# Binder notes: the DUF2383 helical face

The most distinctive residue on this site is a tryptophan, set on a target helix among small apolar side chains, with an arginine nearby. The target is a DUF2383 domain-containing protein from *Alteromonas*, possibly one domain of it, and the binder is an antibody Fv with a heavy chain (HC) and a light chain (LC). Both the structures and the binding outcomes on this page are computed from modeled complexes; none is measured.

Target: MYSLSPVGKITDIVKKLKSGIHFYATAIEKVSAPNCQAMFRRMWEEKQRAVKTLIPLSELDADEAESASSNCIDFQRIYTKLLGAISDDKDCTYVKQLIEVEETILHTIDDALNENLSSENASSLRLVRTRTQQCHDEMLSLYNASDPRLA

Starting design, HC and LC: VH: QVQLVQSGGEVKKPGASVKVSCKASGYGFLAGLFSWVRQAPGQGLEWMGWINAVDFTEKYAQKVQGRVSMTIDTHTSTANMELRSLRSDDTAVYYCAKKHYEFEPPPDQYDTEVWGQGTTVTVSS VL: DVVMTQSPLSLPVTLGQPASISCRSSQSLINSKGNIELSWFQQRPGQSPRRLIYKASNRDSGVPDRFSGSGSGTDFTLKISRVEAEDVGVYYCMQTKQKLYTFGGGTKVEIK

Predicted starting complex, target first:
């Protein structure tokens, strides 16, 4: 299997961020706890900000209307678990799966940062990495507070 | 059901501005693509622009570029279009329309599109 | 800009008979995913537009099966197998392949 170019890796990050936006947008409408809804809205906004930062550095066709999104295996697994979420643990399942979305994005950013990037591209990726790490840590804190079996 | 309800009709003088609002109910606002379309009396449909909540990108038709602003307010589930420096040929019915996907990763064939009832803007001296 | 050309501009039809509306684009509407980004809209007198067909051939929810779309690349057709009185109105094609969306000029369907 061939590896992606540095610009191809940035494009893949943007696709994963767009998938994350859709996961959070749906999750806000599906969960019931107000603190989960508020957190997910903040994460949704962070993903939109990250896309705005990185999309100019990507290979996405500037004139093509339909936005690309990711169909990676990790997101297919997450989607399946979210569809199967029922009962009084639904909110907790959503929080857990969205943490995995953040982890997938962080891993993809770290792989791209191992490339020989221009100073501008590396700076933009590190900014997004820092904010995504904060998103991940806030979601993890929410999960730990809502599931005492993990304490 | 997803519904779009637009603000009421307005009469404006040339040189003024108008702001047309489009309030959405139902789901799919946060990942919606919101288009604005106008129709002058006896004329066809003219696309004015869209704003995409996914990445906050916007695109405007060249005819209105520089005079139009499109915004979304996610707290009130409202899309807004402002047209500035109005001229008599801006007299039209203004429609909002929303396209959204239910979930990610979505099958591309599962989009939904709904239209507002239209807002008549009359520009007369 | 992608130019969308409809024909005919006016289409008088007899109730119960078929009708066919053509739309041609100045460039291919097949996007990088292989989707054909062409939609058909109906606007009845005094009403908002309503999407009938998306991605060239898929009927939207609640659209009667007498409406069908076909075509690929640059040439597209909307067919009504048996025209009913409620089908009176103006029909538009629209491309969404490019970010600058464009409508066709419209085809007015009338009962003669």
């Amino acid at each position: 299997m061939y590896s992606l170019s540095p610009v191809g890796k940035i494009t893949d990050i943007v696709k994963k961020l767009k998938s994350g936006i859709h996961f959070y947008a749906t999750a806000i409408e599906k969960v019931s706890a107000p603190n989960c809804q508020a957190m997910f809205r903040r994460m949704w906004e962070e993903k939109q900000r990250a896309v705005k930062t990185l999309i100019p550095l990507s290979e996405l066709d500037a004139d093509e209307a339909e936005s690309a999104s990711s169909n990676c295996i990790d997101f297919q697994r997450i989607y399946t678990k979210l569809l199967g979420a029922i009962s009084d643990d639904k909110d907790c399942t959503y929080v857990k799966q969205l943490i995995e979305v953040e982890e997938t994005i962080l891993h993809t950013i770290d792989d791209a940062l191992n490339e020989n990037l221009s100073s501008e591209n590396a700076s933009s990726l590190r900014l997004v990495r820092t904010r995504t790490q904060q998103c991940h840590d806030e979601m993890l804190s929410l999960y730990n507070a809502s599931d005492p079996r993990l304490a | 059901q997803v519904q779009l309800v637009q603000s009421g009709g307005e009469v404006k003088k040339p040189g003024a501005s108008v702001k047309v609002s489009c309030k959405a109910s139902g789901y799919g606002f946060l990942a919606g693509l919101f288009s604005w379309v106008r129709q002058a009396p006896g004329q066809g449909l003219e696309w004015m622009g869209w704003i995409n909540a996914v990445d906050f990108t916007e695109k405007y038709a060249q005819k209105v570029q520089g005079r139009v602003s499109m915004t979304i307010d996610t707290h009130t589930s409202t899309a807004n279009m402002e047209l500035r420096s109005l001229r008599s040929d801006d007299t039209a019915v203004y429609y909002c329309a929303k396209k959204h996907y239910e979930f990610e990763p979505p099958p591309d064939q599962y989009d939904t599109e709904v239209w507002g009832q239209g807002t008549t803007v009359t520009v007369s001296s | 800009d992608v130019v969308m050309t409809q024909s005919p501009l006016s289409l008088p039809v007899t109730l119960g008979q078929p009708a066919s509306i053509s739309c041609r684009s100045s460039q291919s509407l097949i996007n990088s995913k292989g989707n054909i980004e062409l939609s058909w809209f109906q606007q009845r007198p005094g009403q908002s537009p309503r999407r009938l067909i998306y991605k060239a051939s898929n009927r939207d929810s609640g659209v009667p099966d007498r409406f069908s779309g076909s075509g690929s690349g640059t040439d597209f057709t909307l067919k009504i197998s048996r025209v009913e009185a409620e089908d009176v109105g103006v029909y538009y094609c629209m491309q969404t392949k490019q970010k600058l969306y464009t409508f066709g000029g419209g085809t007015k369907v009338e009962i003669k």

Numbering runs sequentially along each chain, not by an antibody scheme. The tryptophan is target W44. In the starting model, HC L30 in CDR-H1 covers it along with target A25 and I28. HC D55 in CDR-H2 pairs with target K18, and HC F103 in CDR-H3 sits among F23, T26, Y79 and L82. LC loops face the acidic stretch from D61 to E66. Each candidate below is compared with the parent, the best design so far.

## CDR-H3 base and CDR-L3

The first candidate is HC D108Y / LC T96M. In the parent, D108 has no lasting target contact, and T96 only grazes target A65. The D108Y/T96M variant shows reduced predicted binding, so the parent stays. Y108 and M96 both fail to hold the target. The pose shifts, and LC N31, S32 and K97 lose contacts with target E64 and A65. The changed side chains don't explain the drop directly; the weakened LC side probably contributes.

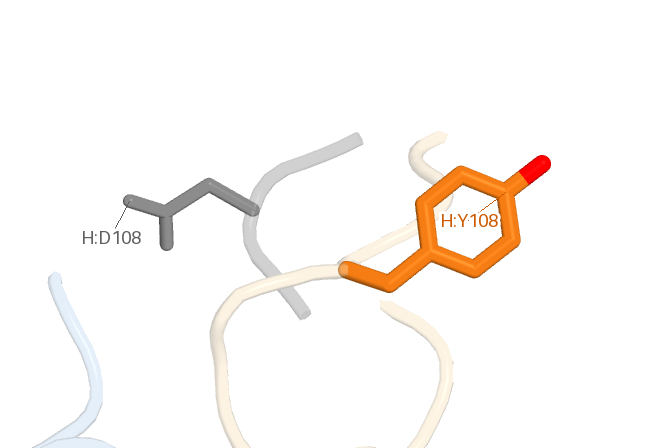
HC D108Y, new side chain orange and old one gray, with the old binder laid onto the new pose and no target residue near enough to draw. Each close-up shows one of several predicted models, with close polar atoms joined by dashes; the text follows the consensus of the predictions, so the two can differ.

## CDR-H2 beside Q48

The next candidate is HC A53T / LC K97F. The parent's A53 makes a backbone hydrogen bond to target Q48, and LC K97 makes a backbone-to-backbone one with A65. The modeled complex suggests that A53T/K97F, versus the parent, loosens binding greatly, and the parent is kept. The model finds no reliable placement, so no new contacts can be read. Added bulk at A53 may crowd the Q48 contact, but the pair doesn't separate the two changes.

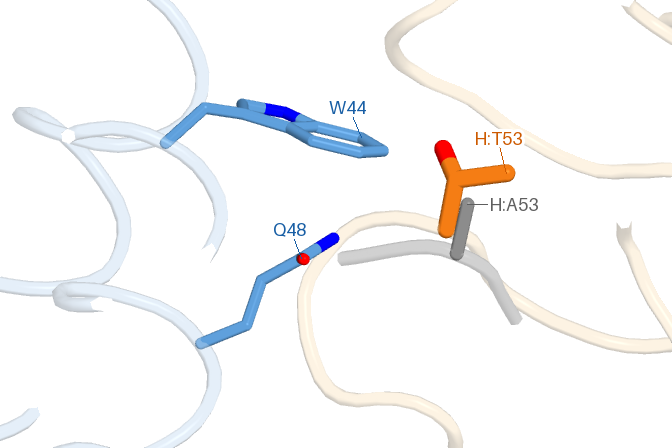
HC A53T beside target W44 and Q48.

## CDR-H1 and CDR-H2 on the helices

This candidate is HC L30V/D55Y. L30 covers A25, I28 and W44; D55 forms a salt bridge with K18. Predicted affinity for L30V/D55Y: far down, with no change to the parent. Again the model can't place the complex with confidence. Valine is smaller than leucine, and tyrosine has no negative charge to offer K18. Either loss could matter, and the pair can't say which.

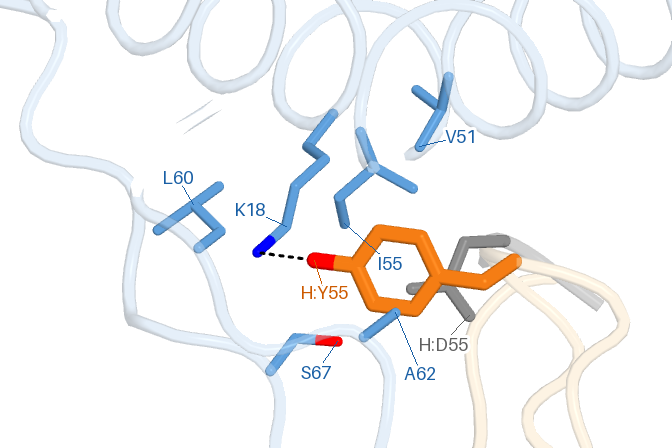
HC D55Y with target K18, V51, I55, L60, A62 and S67.

## CDR-L3 and the acidic stretch

Here the candidate is HC T57L/P105G with LC K99S. T57 has no lasting contact and P105 lies against target Y79. LC K99 hydrogen-bonds to the A62 backbone, shares a backbone-to-backbone bond with D63, and rests along A62 to A65. The T57L/P105G/K99S variant shows improved predicted binding and becomes the new parent, with all three changes carried forward.

L57 just reaches I55, while G105 makes a backbone hydrogen bond to Y79. S99 keeps the bonds to A62 and D63 with a much smaller side chain, and HC K59 now bonds to the A62 backbone. A compact polar residue seems sufficient at LC 99, though the gain belongs to the set.

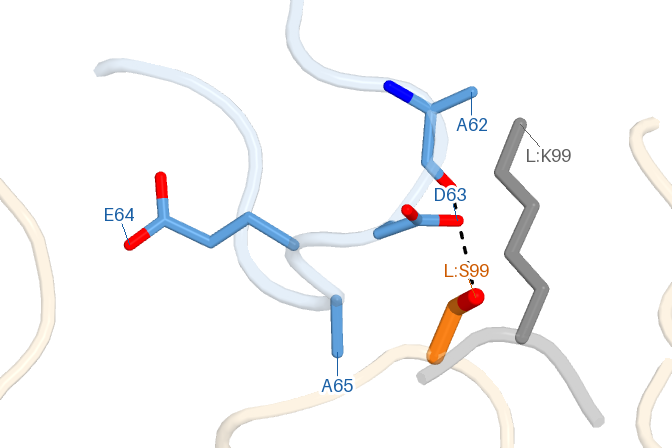
LC K99S with target A62, D63, E64 and A65.

The next candidate, HC K59R / LC S99V, changes K59, which bonds to the A62 backbone, and S99, which bonds to A62 and D63. The modeled complex suggests that K59R/S99V, versus the parent, loosens binding, so the parent stays. R59 gains a salt bridge with D63, but V99 merely rests on D63. LC N31, K33 and K97 also lose contacts. Valine's side chain can't hydrogen-bond, a likely cost here that the new salt bridge doesn't appear to cover.

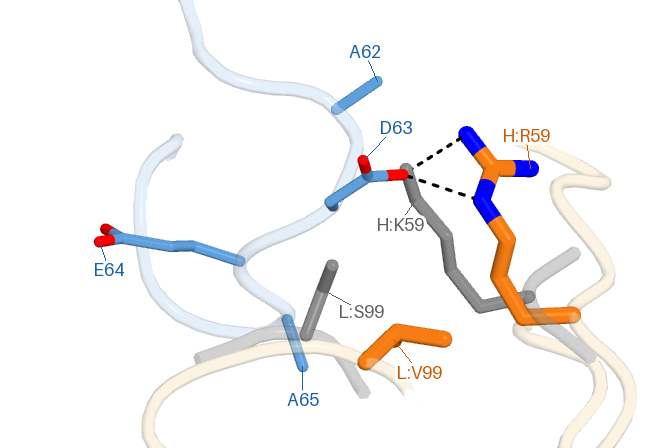
HC K59R and LC S99V with target A62, D63, E64 and A65.

## CDR-L1 at E64

This candidate is LC S32Q/N35W. S32 hydrogen-bonds to E64 through both backbone and side chain, whereas N35 only brushes E66. Predicted affinity for S32Q/N35W: down; the parent is unchanged. Q32 makes glancing contact with D61 and E64, and W35 finds no lasting partner. HC K59, LC N31 and LC K97 lose contacts too. The larger side chains probably fit this edge less well, but their effects aren't separated.

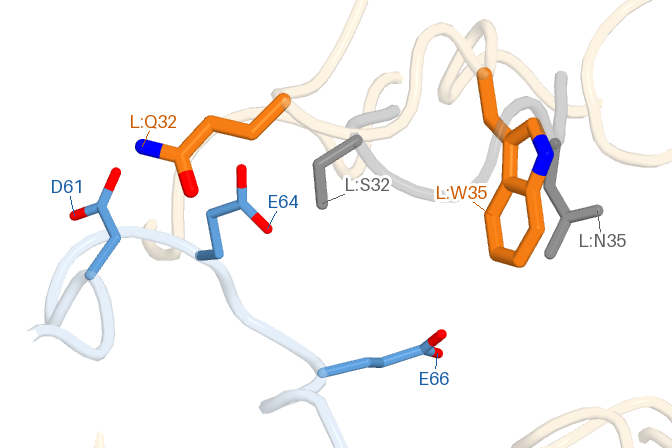
LC S32Q and N35W with target D61, E64 and E66.

## CDR-H3 tip and the Y79 helix

The candidate HC Y27E/F103S with LC S99K touches three areas. Y27 rests on target E29. F103 sits against F23, T26 and L82, with a backbone hydrogen bond to Y79. S99 bonds to A62 and D63. The Y27E/F103S/S99K variant shows reduced predicted binding, and the parent is retained.

E27 gains a salt bridge with K30 but lies near the like-charged E29. S103 loses the target altogether, while K99 keeps the A62 and D63 bonds and adds contact with E64. The pose also shifts. Losing the large aromatic at HC 103 is the plainest likely cost, though three changes came together.

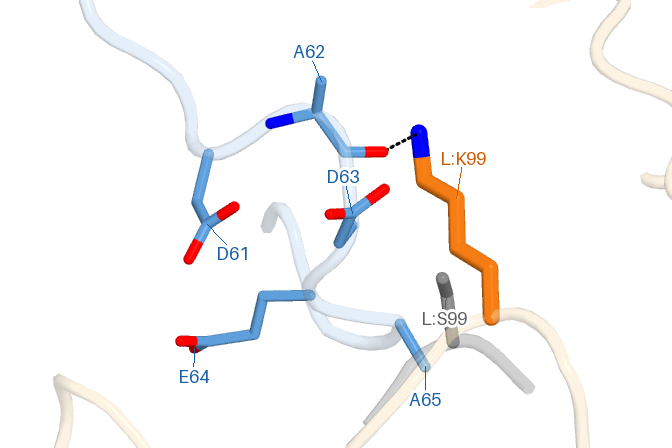
LC S99K with target D61, A62, D63, E64 and A65.

Next comes HC E104P/P106F. In the parent, E104 makes slight contact with Y79 and L83, and P106 with Y79 alone. The modeled complex suggests that E104P/P106F, versus the parent, tightens binding. Both changes carry forward in a new parent.

P104 now lies against H22, and F106 covers Q76 and Y79. HC E102 gains a backbone hydrogen bond to T26 and a salt bridge with K30, while K59, Y101 and F103 each give up a contact. The larger aromatic surface at HC 106 likely helps, but P104 arrived with it.

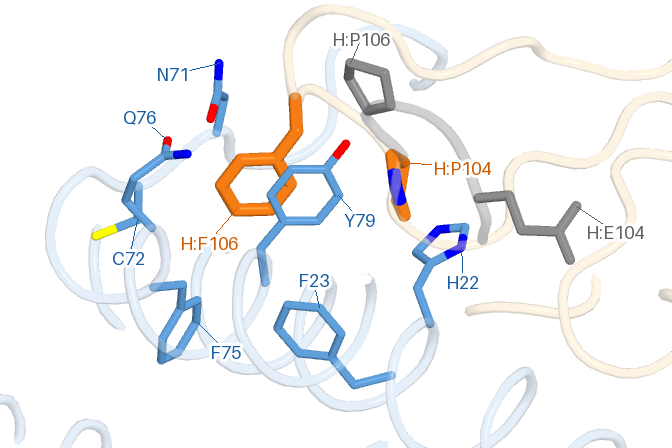
HC E104P and P106F with target H22, F23, N71, C72, F75, Q76 and Y79.

The following candidate is HC P107T/Q109Y. P107 has no lasting contact, and Q109 lightly meets Y79. Predicted affinity for P107T/Q109Y: down, and the parent holds. Neither T107 nor Y109 engages the target steadily, and E102 loses its contacts with T26 and K30. The lost salt bridge is a likely part of the cost; which change disturbs it is unclear.

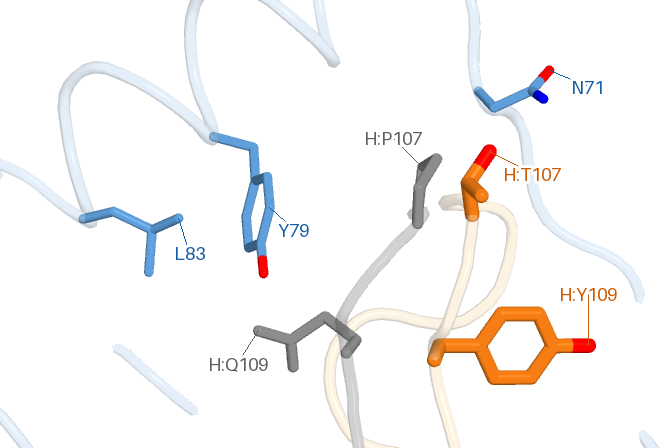
HC P107T and Q109Y with target N71, Y79 and L83.

## CDR-H3 beside H22

HC Y101F/Q109Y pairs the same Q109 change with one at Y101, which lightly meets H22, T26 and S67. The Y101F/Q109Y variant shows reduced predicted binding, and neither change is kept. F101 retains only a slight contact with H22, and Y109 again has no steady one. Phenylalanine lacks tyrosine's polar hydroxyl, which may matter beside these residues, though the contacts are too faint to settle it.

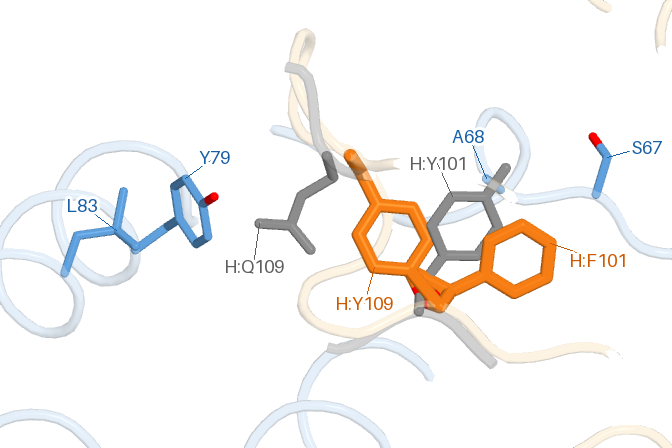
HC Y101F and Q109Y with target S67, A68, Y79 and L83.

The candidate HC A31I/Y101F moves to CDR-H1, where A31 rests on H22, and repeats the Y101 change. The modeled complex suggests that A31I/Y101F, versus the parent, loosens binding greatly, so the parent remains. I31 touches both H22 and A25, yet F101 loses its lasting contacts. The extra bulk at HC 31 may be hard to accommodate, but the listed contacts don't account for so large a drop.

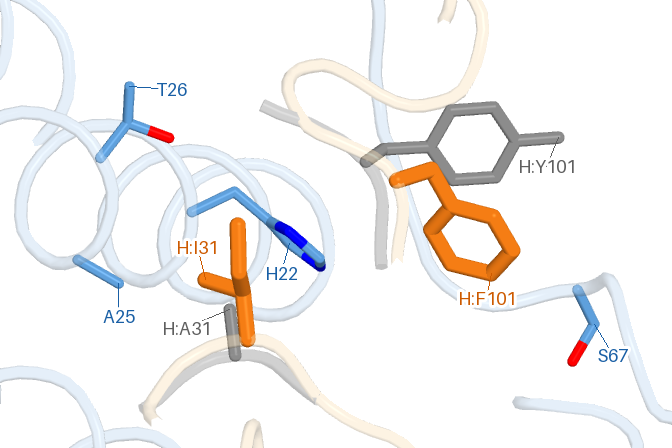
HC A31I and Y101F with target H22, A25, T26 and S67.

## CDR-L3 and the A65 edge

This candidate is LC T96L/K97Y. T96 grazes A65, and K97 has its backbone-to-backbone hydrogen bond with the same residue. Predicted affinity for T96L/K97Y: up. Both changes enter the new parent.

Neither L96 nor Y97 keeps a steady target contact, and LC S32 and S99 lose hydrogen bonds to E64 and D63. In exchange, HC W50 settles on A65 and E66, and HC L33 on E66. The benefit is probably indirect, through this HC contact, but the model doesn't show how the two LC changes produce it.

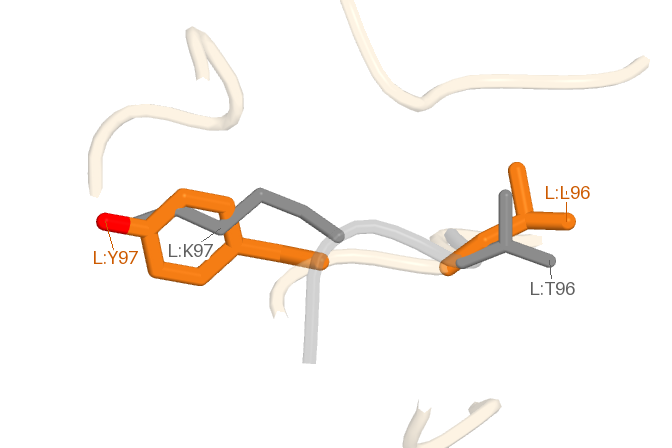
LC T96L and K97Y, with the old binder laid onto the new pose and no target residue near enough to draw.

## CDR-H1 and CDR-H2 around W44 and K18

The candidate HC L30P/D55R returns to two helix-facing positions. L30 covers A25, I28 and W44 and has a backbone hydrogen bond to W44; D55 pairs with K18. The L30P/D55R variant shows greatly reduced predicted binding, and the parent stays. There is no dependable pose to read. R55 would bring positive charge toward K18, a likely penalty, but the change at L30 is equally unresolved.

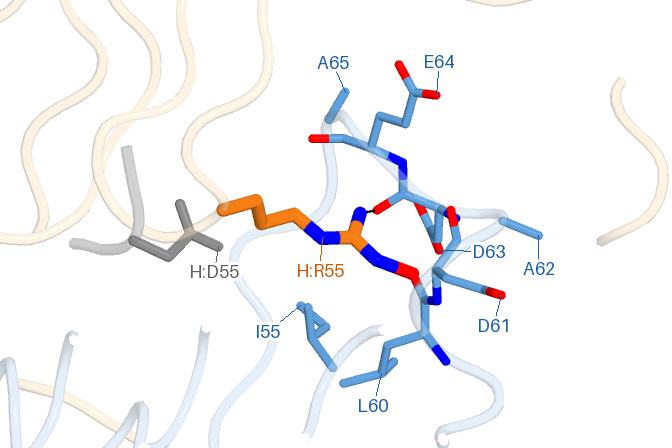
HC D55R with target I55, L60, D61, A62, D63, E64 and A65.

Next is HC V54F/Y101H. V54 fits against K18, I21 and H22 and has a backbone hydrogen bond to Q48. Y101 bonds to H22 through its backbone and rests on S67. The modeled complex suggests that V54F/Y101H, versus the parent, loosens binding greatly, and the parent is kept.

F54 retains I21 and the Q48 bond but trades K18 and H22 for A68. H101 also moves to A68. HC F29, H75 and F103 gain contacts, while L30, W50 and A53 lose some. Phenylalanine is probably too large for the valine's place, though Y101H could share the blame.

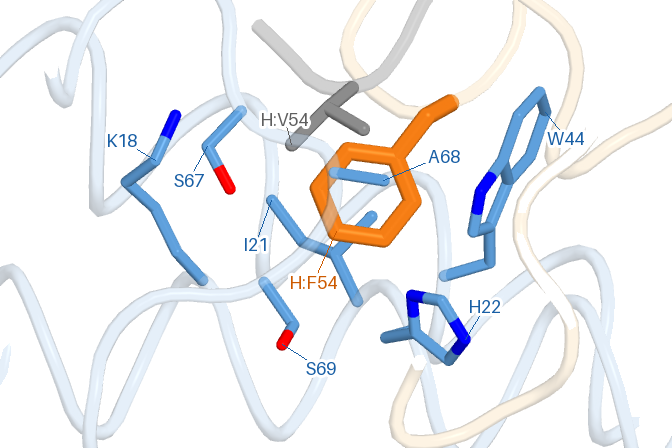
HC V54F with target K18, I21, H22, W44, S67, A68 and S69.

The candidate HC L30H / LC N31R changes L30, with its apolar cover over A25, I28 and W44, and LC N31, which rests on D63. Predicted affinity for L30H/N31R: far down, and the parent is unchanged. H30 keeps W44 and gains a hydrogen bond to R41, but loses A25 and I28. R31 gains a salt bridge with E66. A polar ring likely suits this apolar patch poorly, and the added LC charge contact doesn't rescue the pair.

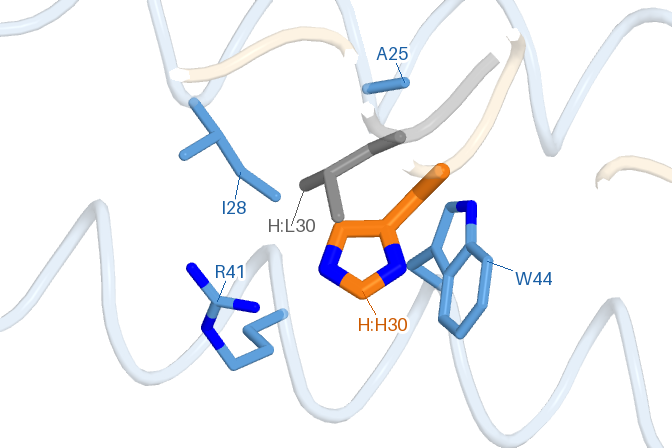
HC L30H with target A25, I28, R41 and W44.

## CDR-H3 tip and CDR-H1

This candidate is HC F29Y/G105A/F106L. F29 grazes E29, G105 makes a backbone hydrogen bond to N71, and F106 covers N71, F75, Q76 and Y79. The F29Y/G105A/F106L variant shows greatly reduced predicted binding; the parent stays.

Y29 now rests on E29, A105 touches Q76 and Y79 but loses the N71 bond, and L106 keeps only Y79. W50, V54 and D55 also lose contacts. Leucine offers less surface than phenylalanine and no aromatic ring, a likely cost, though not isolated from the other changes.

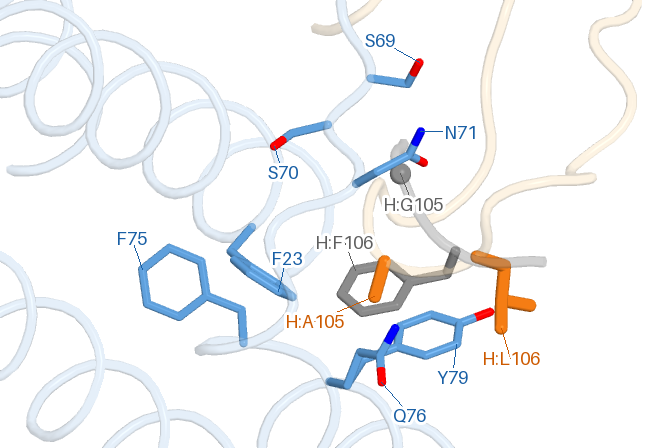
HC G105A and F106L with target F23, S69, S70, N71, F75, Q76 and Y79.

## CDR-H1 at W44 and CDR-H3 at K30

HC L30R/E102F alters the leucine over A25, I28 and W44, and E102, which holds T26 and forms a salt bridge with K30. The modeled complex suggests that L30R/E102F, versus the parent, loosens binding greatly, so neither change is adopted. R30 still reaches A25 and W44 but sits near like-charged R41. F102 turns to H22 and gives up K30. Charge is likely unfavorable at both ends: repulsion at R41 and a lost partner at K30.

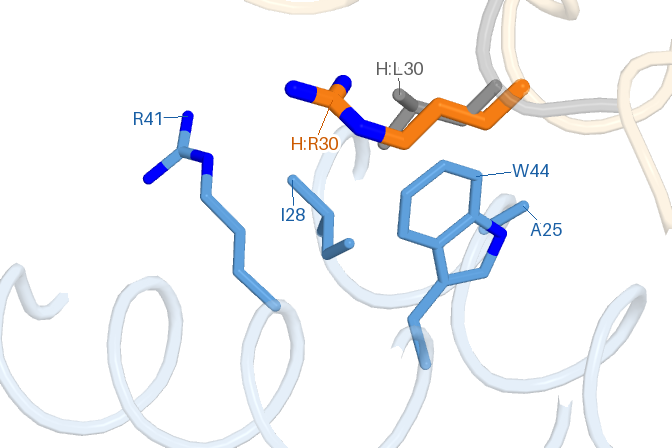
HC L30R with target A25, I28, R41 and W44.

## The resulting design

The overall best is the parent that came from LC T96L/K97Y. It carries HC T57L, E104P, P105G and P106F with LC T96L, K97Y and K99S, and its predicted binding is far better than the starting design's.

Final design, HC and LC: VH: QVQLVQSGGEVKKPGASVKVSCKASGYGFLAGLFSWVRQAPGQGLEWMGWINAVDFLEKYAQKVQGRVSMTIDTHTSTANMELRSLRSDDTAVYYCAKKHYEFPGFPDQYDTEVWGQGTTVTVSS VL: DVVMTQSPLSLPVTLGQPASISCRSSQSLINSKGNIELSWFQQRPGQSPRRLIYKASNRDSGVPDRFSGSGSGTDFTLKISRVEAEDVGVYYCMQLYQSLYTFGGGTKVEIK

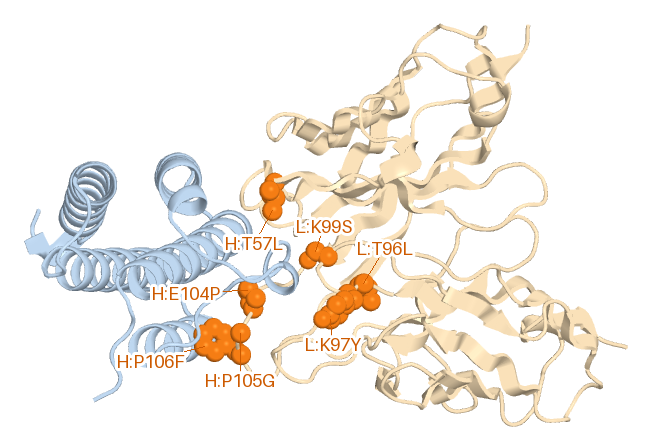
The whole final complex, target pale blue and binder pale orange, with side chains that differ from the start as orange spheres.

## What this target wants from a binder

The predictions favor a mid-sized apolar side chain at HC 30, over A25, I28 and W44. Leucine is the parent residue; valine, proline, histidine and arginine all fare far worse, though always with a partner change. They also favor negative charge at HC 55 for K18 and at HC 102 for K30, and small or compact residues at HC 53, 31 and 54.

At the CDR-H3 tip, large aromatics at HC 103 and 106 suit the surface around F23 and Y79, with glycine between them at HC 105. Tyrosine at HC 101 looks worth keeping, since phenylalanine and histidine appear only in losing pairs. Q109Y also fails in both of its pairings.

On the LC side, serine at 99 is the best-supported choice beside A62 and D63: valine and lysine both accompany weaker predictions. LC 96 and 97 can be apolar or aromatic without touching the target, provided HC W50 and L33 meet A65 and E66. The main things to avoid are positive charge near K18 or R41, extra bulk in tight CDR-H1 and CDR-H2 positions, and trading broad apolar cover for a single new salt bridge. Most of these lessons come from combined changes, so each remains a modelled preference to test singly.